# An antibody Fv against N-alpha-acetyltransferase 40

The target is N-alpha-acetyltransferase 40 from an uncultured bacterium, possibly just one domain of it.

Target sequence: MDLITVRNSTESDYQYCYRITKINMFSYFTKYWWGWKSGCFRWDFVPEETYIILKNNRRIGFYTLIEKPDFFYINNIQITPPMIGKWIGSYIMKIIEKVAFESKIDSIRLEVFKENPAKKLYDRFNYETIEDKWKSVIMEKKII

Starting binder, each chain numbered sequentially (H: heavy, L: light; target residues go unprefixed): VH: QVQLQQSGPELEKPGASVKISCKASGYTGTHILMNWVKQSHGKSLEWIGLIKPYDGKTSYNQKFRGKATLTVDKSSSTAYMDLLSLTSEDSAVYFCARITGAKPKKVYWGSGTPVTVSS VL: DIELTQSPAIMSASPGEKVTMTCSASSSVYLLHWYQQKSGTSPKRWIYDASILLSGVPGRFSGSGSGNSYSLTISSVEAEDDATYYCQQVGRGTSTFGSGTKVEIK

Modelled complex:
């Protein structure tokens, strides 16, 4: 496997994170959330909570991980479209779970649209639905 | 920028107790793991235990149960380790080391507190 | 508790040589890190999760392994690599450091 590294984001990563999120999520937001709203993404982008995934010094994706008292919340995971289907999602999930394990956090939570193929990734990682929100679900994995 | 200030060197007699401090500066966040590590002169690192300052939960190496007690003062952002019933085998440098929540790849170390136990 | 045994305890190398050291665990470990400690200083986390280099770690360093057998390799040592290297396992409730490998550069 080529060199994979992870770093914190900075403000200079905003446009990258915005662009790949829009590309990957536009259809879901149009269908279920009354459209894509770029201003909401700007407000939600917090560099200190966002991590860039690089392959051979090129950005291939990112994740945003928010610390709550009893769990970590995956606010966003995005993979650059050409890299989708190359096991990068599984690699990111393994990183997040090891981070939670060392941090002694009880669980990891996320929200995913029911129709999003990413839900199958979370199912394979033994995430379980804890709340059904009509078009999306909240899923949780206990880290013992 | 996170910096850890440890209390200065200690010279004690056998049977005494000592309290070592580790004060964080520039800290903001809810998930900190403060680890404590012993290093005797010319020897390897020994993990003593950790404390989670948010809720005070601790975990100890079995070897150090009854020897070390970890506490935290949230108002001053200071972690403490009490070493009890000192013997010459407790002579070492004691480090605090901080893992910050979602950033466990980077560990911030204190400069170390030498403790010397002499008869 | 999981014991970590490092080999060799001490080694010497000349600049440009390849150096490999090992960390063996008494049982399988989930999360293993490497640390570098120079004389008179605090340790620094060097390699995360067996193989991921920390920021600022030179590319001549690499790590590998899984289960109960891990190694750290320096492809071409430099004078600044003179240090002691420790492995650390992180378990569910406790953690263990290895015995250390001291690398001396001639």
């Amino acid at each position: 496997m080529d060199l994979i590294t992870v770093r914190n984001s900075t403000e200079s990563d905003y446009q990258y994170c915005y662009r790949i999120t829009k590309i990957n999520m536009f259809s879901y937001f149009t269908k279920y959330w009354w459209g894509w709203k770029s201003g909401c993404f700007r407000w939600d982008f917090v560099p200190e909570e966002t991590y860039i995934i690089l392959k051979n010094n090129r950005r291939i994706g990112f994740y945003t991980l928010i610390e709550k008292p009893d769990f970590f919340y995956i606010n966003n995971i995005q993979i650059t479209p050409p890299m989708i289907g190359k096991w990068i999602g599984s690699y990111i999930m393994k990183i997040i779970e090891k981070v939670a394990f060392e941090s002694k956090i009880d669980s990891i939570r996320l929200e995913v649209f029911k129709e999003n193929p990413a839900k199958k990734l979370y199912d394979r990682f033994n995430y379980e639905t804890i709340e059904d929100k009509w078009k999306s679900v909240i899923m949780e994995k206990k880290i013992i | 920028q996170v910096q850890l200030q440890q209390s200065g060197p200690e010279l004690e007699k056998p049977g005494a107790s000592v309290k070592i401090s580790c004060k964080a500066s520039g800290y903001t966040g809810t998930h900190i793991l403060m680890n404590w590590v012993k290093q005797s002169h010319g020897k390897s690192l020994e993990w003593i235990g950790l404390i989670k300052p948010y809720d005070g939960k601790t975990s100890y190496n079995q070897k150090f149960r009854g020897k070390a007690t970890l506490t935290v003062d949230k108002s001053s952002s200071t972690a403490y380790m009490d070493l009890l019933s000192l013997t010459s085998e407790d002579s070492a440098v004691y480090f605090c080391a901080r893992i910050t929540g979602a950033k466990p790849k980077k560990v911030y170390w204190g400069s170390g507190t030498p403790v010397t136990v002499s008869s | 508790d999981i014991e970590l045994t490092q080999s060799p305890a001490i080694m010497s190398a000349s600049p440009g040589e390849k150096v490999t050291m090992t960390c063996s665990a008494s049982s399988s470990v989930y999360l293993l890190h490497w640390y570098q400690q120079k004389s008179g200083t605090s340790p620094k986390r060097w390699i995360y999760d067996a193989s991921i280099l920390l920021s600022g770690v030179p590319g001549r360093f690499s790590g590998s392994g899984s289960g109960n057998s891990y190694s750290l390799t320096i492809s071409s040592v430099e004078a600044e690599d003179d240090a002691t290297y420790y492995c650390q396992q992180v378990g569910r409730g406790t953690s263990t450091f290895g015995s250390g490998t001291k690398v001396e550069i001639k």

No experiment stands behind what follows: structures and binding outcomes alike are computed predictions.

## Around Glu67 and Pro69

The first design combines H:p.Ile32Ala and H:p.Tyr54Lys, which are predicted to strengthen binding. H:Tyr54 rests against Pro69, whereas the lysine hydrogen-bonds to its backbone. Position H:32 makes no lasting contact either way. Nearby, H:Lys103 reaches Glu48 and H:Lys105 reaches Val6. Neither swap can take sole credit, and both enter the current lead.

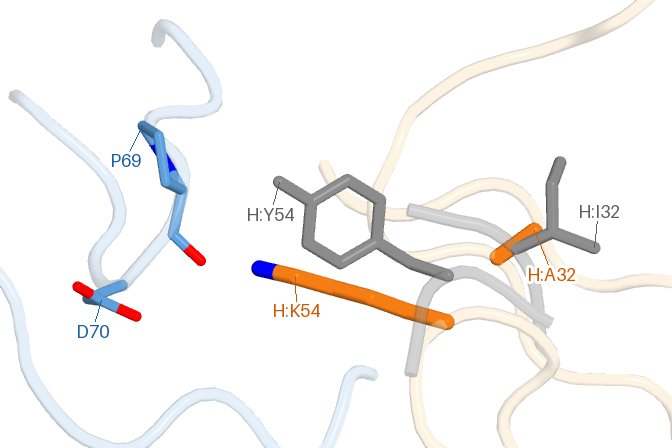
H:p.Tyr54Lys and H:p.Ile32Ala near Pro69 and Asp70, with old side chains gray, new ones orange and target residues blue. These views use one predicted model apiece and draw its polar contacts as dashes; the text goes by what most predictions agree on, which may be fewer bonds.

Swapping in H:p.Lys54Tyr and H:p.Pro104Gly is expected to leave an about equally good binder. The Pro69 hydrogen bond goes, as does the proline's contact with Val99, but H:Lys105 now bonds to Tyr63 and L:Tyr48 to the Val99 backbone. These gains may offset the losses. The lead is unchanged.

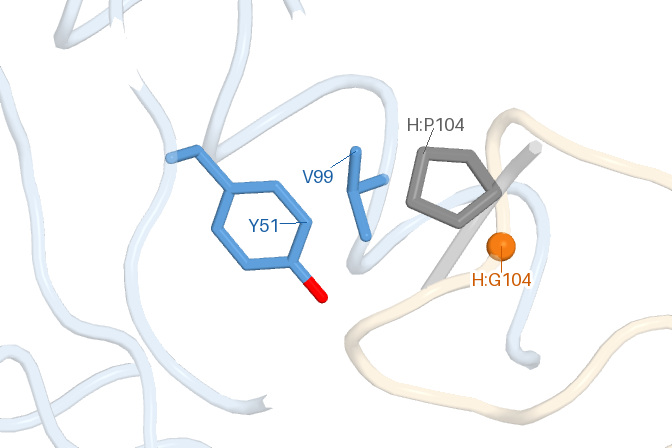
H:p.Pro104Gly, with the target's Tyr51 and Val99.

Next come H:p.Thr30Met and L:p.Tyr30Leu, and the computed outcome is a decline. The methionine adds a backbone hydrogen bond to Glu67 and lies against Lys68 and Pro69. The leucine keeps Phe101 but loses Lys98, which the broader tyrosine ring also covers. That loss is a plausible cause, though untested alone.

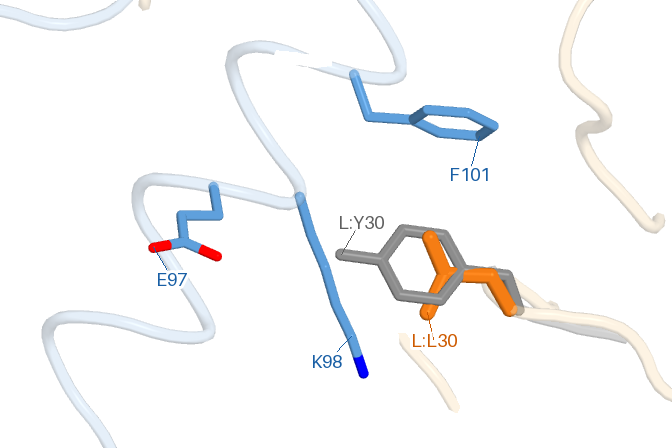
L:p.Tyr30Leu beside Glu97, Lys98 and Phe101.

The binder bearing H:p.His31Asn and H:p.Lys105Ile is predicted to engage more tightly than the current lead. The histidine spreads over Glu67, Pro69, Phe72 and Ile105; the smaller asparagine concentrates on hydrogen bonds to Glu67 and the Lys68 backbone. The isoleucine keeps the Val6 contact with a purely nonpolar side chain, which probably suits a valine neighbor. Despite some lost contacts elsewhere, both swaps are carried forward.

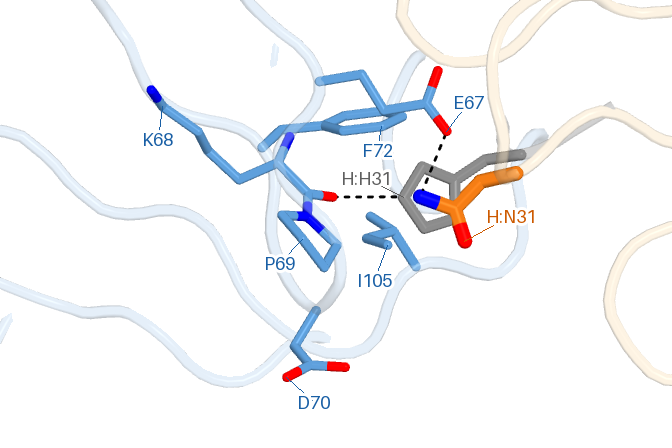
H:p.His31Asn among Glu67, Lys68, Pro69, Asp70, Phe72 and Ile105.

## The Glu102 helix and the N-terminal strand

After L:p.Tyr48Asp and L:p.Ser55Asp, predicted affinity is far lower. Framework residue L:Tyr48 hydrogen-bonds to the Val99 backbone; the aspartate drops that bond and puts a negative charge beside Glu102. Repulsion there is the likeliest explanation, since position L:55 only goes from grazing Val6 and Arg7 to no lasting contact.

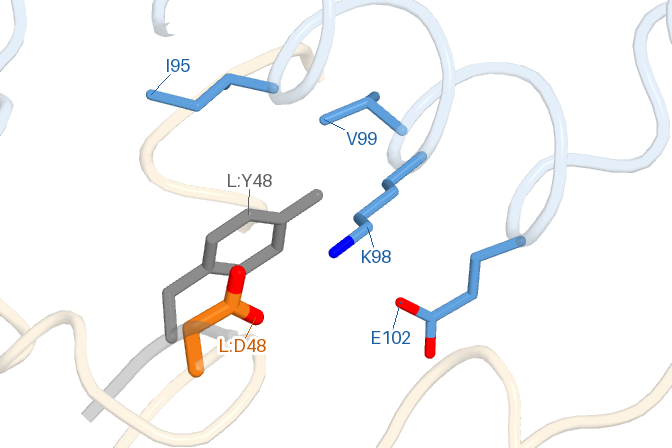
L:p.Tyr48Asp near Ile95, Lys98, Val99 and Glu102.

Were the binder to take on H:p.Leu33Phe, H:p.Gly101Asp and L:p.Leu53Ala, the modelled result would be weaker binding. The phenylalanine keeps the contacts with Ser103 and Lys104. The alanine trades packing on Leu3 and Thr5 for a main-chain bond with Ile4. I suspect the aspartate, which gives up the glycine's backbone bond to Ser103 and sits close to the like-charged Glu67.

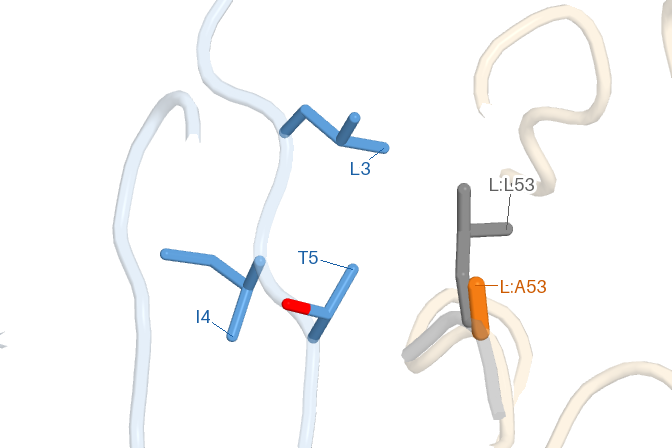
L:p.Leu53Ala against Leu3, Ile4 and Thr5.

On this prediction, H:p.Ala102Leu, L:p.Leu53His and L:p.Arg92Thr make little difference. The leucine exchanges the alanine's contacts with Leu65 and Phe72 for a backbone bond to Tyr51. The histidine keeps Leu3 and pairs its main chain with Ile4 and Val6. The threonine loses Ile144 but retains the backbone bond to Lys104. The trades seem to balance, and the lead stands.

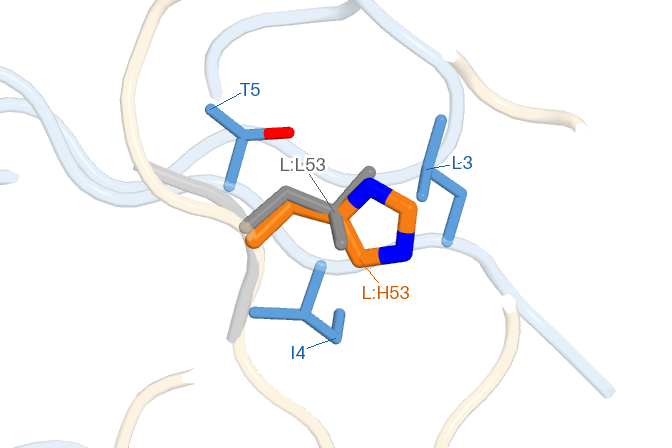
L:p.Leu53His alongside Leu3, Ile4 and Thr5.

Introducing L:p.Ile52Phe and L:p.Leu54Asp is expected to leave a much weaker binder. The phenylalanine keeps the isoleucine's partners, Thr5, Val6, Tyr91 and Ile95, and adds Ile4, while position L:54 stays off the target. Those contacts do not explain the drop. The larger ring or new charge may disturb the fit, as H:Ile105 leaves Val6 and L:Val90 leaves Glu102.

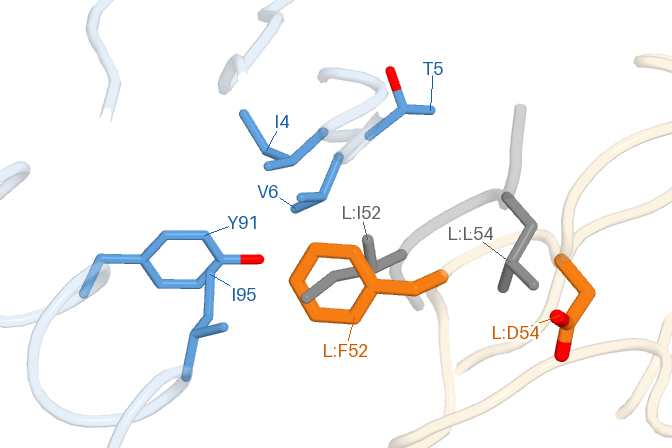
L:p.Ile52Phe and L:p.Leu54Asp, with Ile4, Thr5, Val6, Tyr91 and Ile95.

## Lys98 through Lys104

With L:p.Asp49Glu and L:p.Ser51Asn, the computed outcome is a steep decline. Both swaps look conservative: the glutamate preserves the salt bridge to Lys98, and the asparagine, like the serine, only brushes Ile4 and Tyr91. L:Ile52 slips off Tyr91, hinting that the added bulk displaces the loop, but the contacts hardly account for so large a loss.

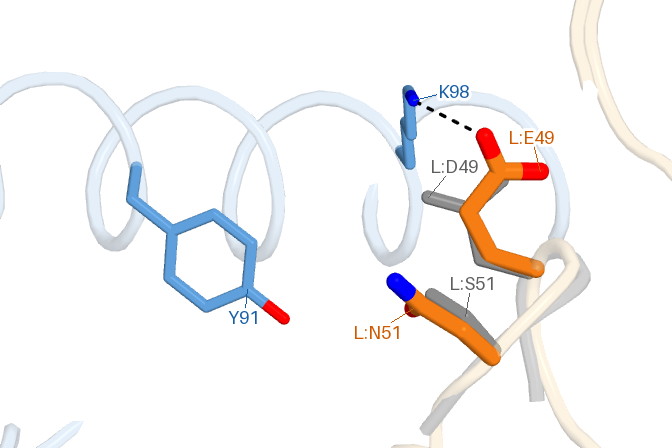
L:p.Asp49Glu and L:p.Ser51Asn near Tyr91 and Lys98.

The design bearing L:p.His33Asn and L:p.Asp49Asn is predicted to bind about as tightly as the current lead. L:Asn33 scarcely reaches Glu102, to which the histidine hydrogen-bonds, and L:Asn49 replaces the Lys98 salt bridge with a neutral hydrogen bond. L:Tyr48 settles against Lys98, perhaps compensating. Neither swap is kept.

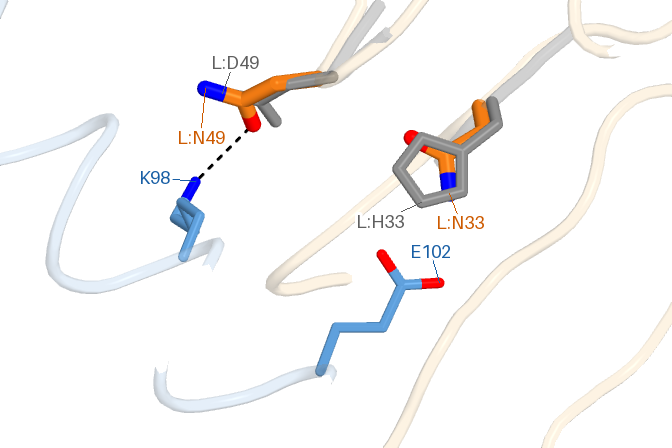
L:p.Asp49Asn and L:p.His33Asn facing Lys98 and Glu102.

After H:p.Gly29Asp and H:p.Leu33Pro, computed affinity is about the same. The glycine only skims Glu67, and the aspartate makes no lasting contact. Proline meets Ser103 and Lys104 as leucine does. H:Asn31 trades its side-chain bonds to Glu67 and Lys68 for one to the Pro69 backbone, so this loop appears able to rearrange. The lead stays.

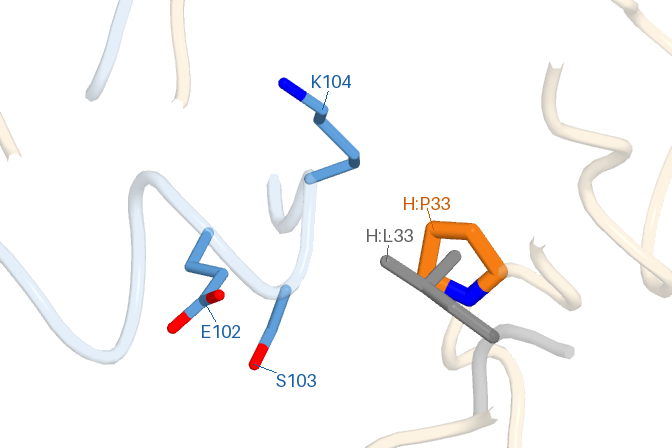
H:p.Leu33Pro next to Glu102, Ser103 and Lys104.

Were the binder to adopt L:p.Leu31Val and L:p.Asp49Gly, we would expect essentially no change in binding. The valine holds on to Lys98 and touches Phe101 instead of Glu102. Glycine removes the salt bridge altogether. Taken with the asparagine result, this suggests the bridge is dispensable, as exposed ion pairs often are. Neither swap is retained.

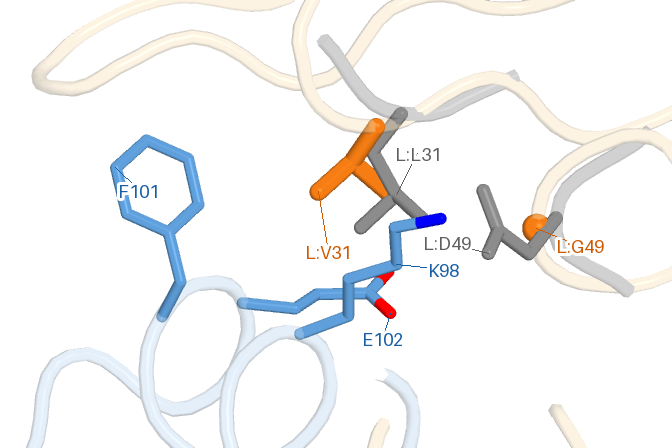
L:p.Leu31Val and L:p.Asp49Gly by Lys98, Phe101 and Glu102.

## The heavy-chain loops at Glu67

On this prediction, H:p.Thr30Ile, H:p.Thr100Asp and H:p.Pro104Ala make binding stronger. The isoleucine gives up the threonine's side-chain bond to Glu67, keeps the backbone bond, and lies against Glu67 and Pro69. The aspartate comes only into glancing contact with Glu67, and the alanine sits more loosely on Val99 than the proline. The new packing may help, but no swap is isolated. All three join the current lead.

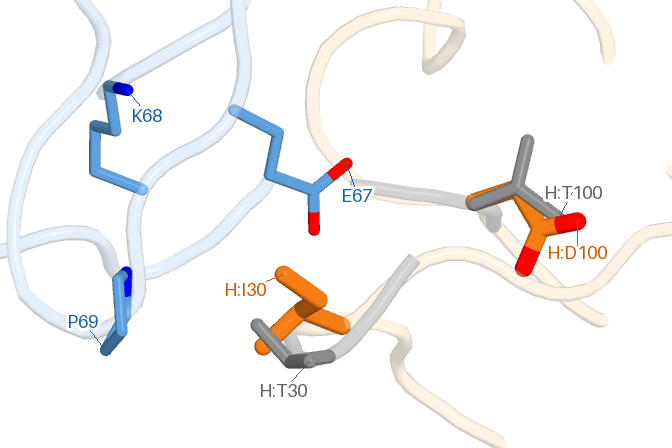
H:p.Thr30Ile and H:p.Thr100Asp near Glu67, Lys68 and Pro69.

Swapping in H:p.Ile30Thr, H:p.Asp100Asn and L:p.Gly93Thr should, by the model, leave a comparable binder. H:Thr30 only grazes Glu67 and Pro69, while H:100 and L:93 remain at the fringes of Glu67 and Lys104, respectively. Losing the isoleucine's packing at no clear cost argues against crediting it alone for the previous gain. The lead holds.

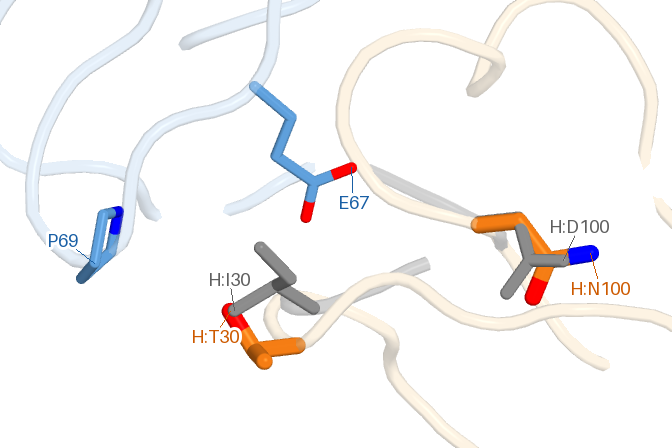
H:p.Ile30Thr and H:p.Asp100Asn, with Glu67 and Pro69.

Another design brings H:p.Asn31Trp and H:p.Ala102Met, and the predicted outcome is a decline. The tryptophan spreads across Glu67, Pro69, Asp70, Phe72 and Ile105 and keeps the Lys68 backbone bond, but loses the asparagine's hydrogen bonds to Glu67. The methionine gains Glu49 and Tyr51 while leaving Phe72. Extra bulk may crowd this corner; broader contact brings no predicted benefit.

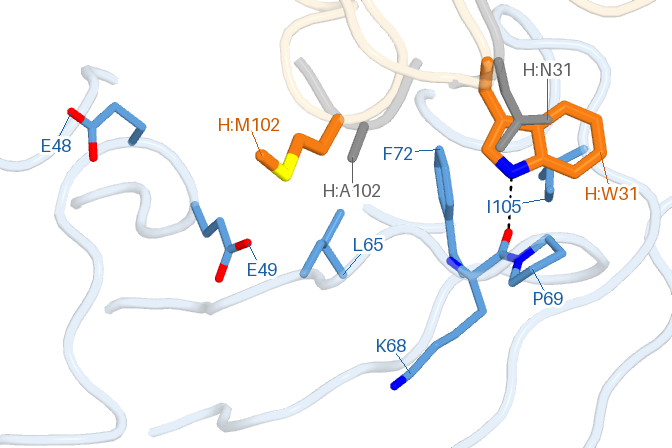
H:p.Asn31Trp and H:p.Ala102Met amid Glu48, Glu49, Leu65, Lys68, Pro69, Phe72 and Ile105.

## What the target wants

The best design, predicted to bind far better than the start and with a confidently modelled interface, carries H:p.Thr30Ile, H:p.His31Asn, H:p.Ile32Ala, H:p.Tyr54Lys, H:p.Thr100Asp, H:p.Pro104Ala and H:p.Lys105Ile. Its light chain is unchanged.

Final sequence: VH: QVQLQQSGPELEKPGASVKISCKASGYTGINALMNWVKQSHGKSLEWIGLIKPKDGKTSYNQKFRGKATLTVDKSSSTAYMDLLSLTSEDSAVYFCARIDGAKAIKVYWGSGTPVTVSS VL: DIELTQSPAIMSASPGEKVTMTCSASSSVYLLHWYQQKSGTSPKRWIYDASILLSGVPGRFSGSGSGNSYSLTISSVEAEDDATYYCQQVGRGTSTFGSGTKVEIK

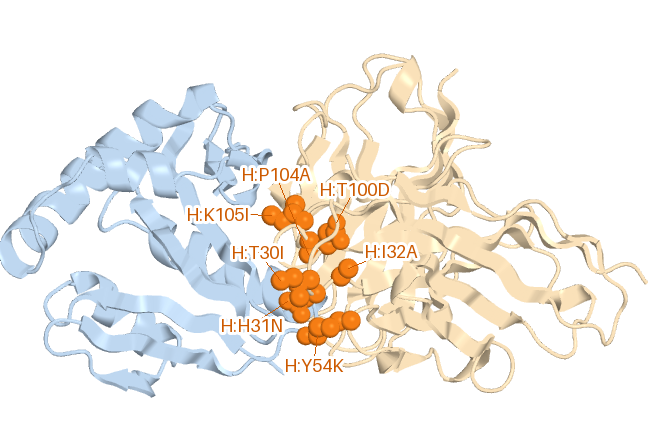
The final complex, target pale blue and binder pale orange, with side chains that differ from the start as orange spheres.

Along Glu67 to Pro69, the predictions favor a compact hydrogen-bonding residue at H:31, with isoleucine or threonine at H:30. The lead keeps glycine at H:101 for a backbone bond to Ser103, and alanine at H:102 against Leu65 and Phe72. The nonpolar patch of Val6, Tyr91, Ile95 and Val99 appears to suit aliphatic side chains, here L:Ile52 and H:Ile105.

On the helix, the favored arrangement has L:Tyr30 covering Lys98 and Phe101, L:Tyr48 bonding to the Val99 backbone, and L:Arg45 pairing with Glu102. The salt bridge to Lys98 seems optional.

Since the swaps came in groups, the warnings are inferences. The predictions disfavor acids pressed close to Glu102 or Glu67, as at L:48 and H:101, large side chains at H:31 and H:102 together, and added bulk or charge around L:51, L:52 and L:54.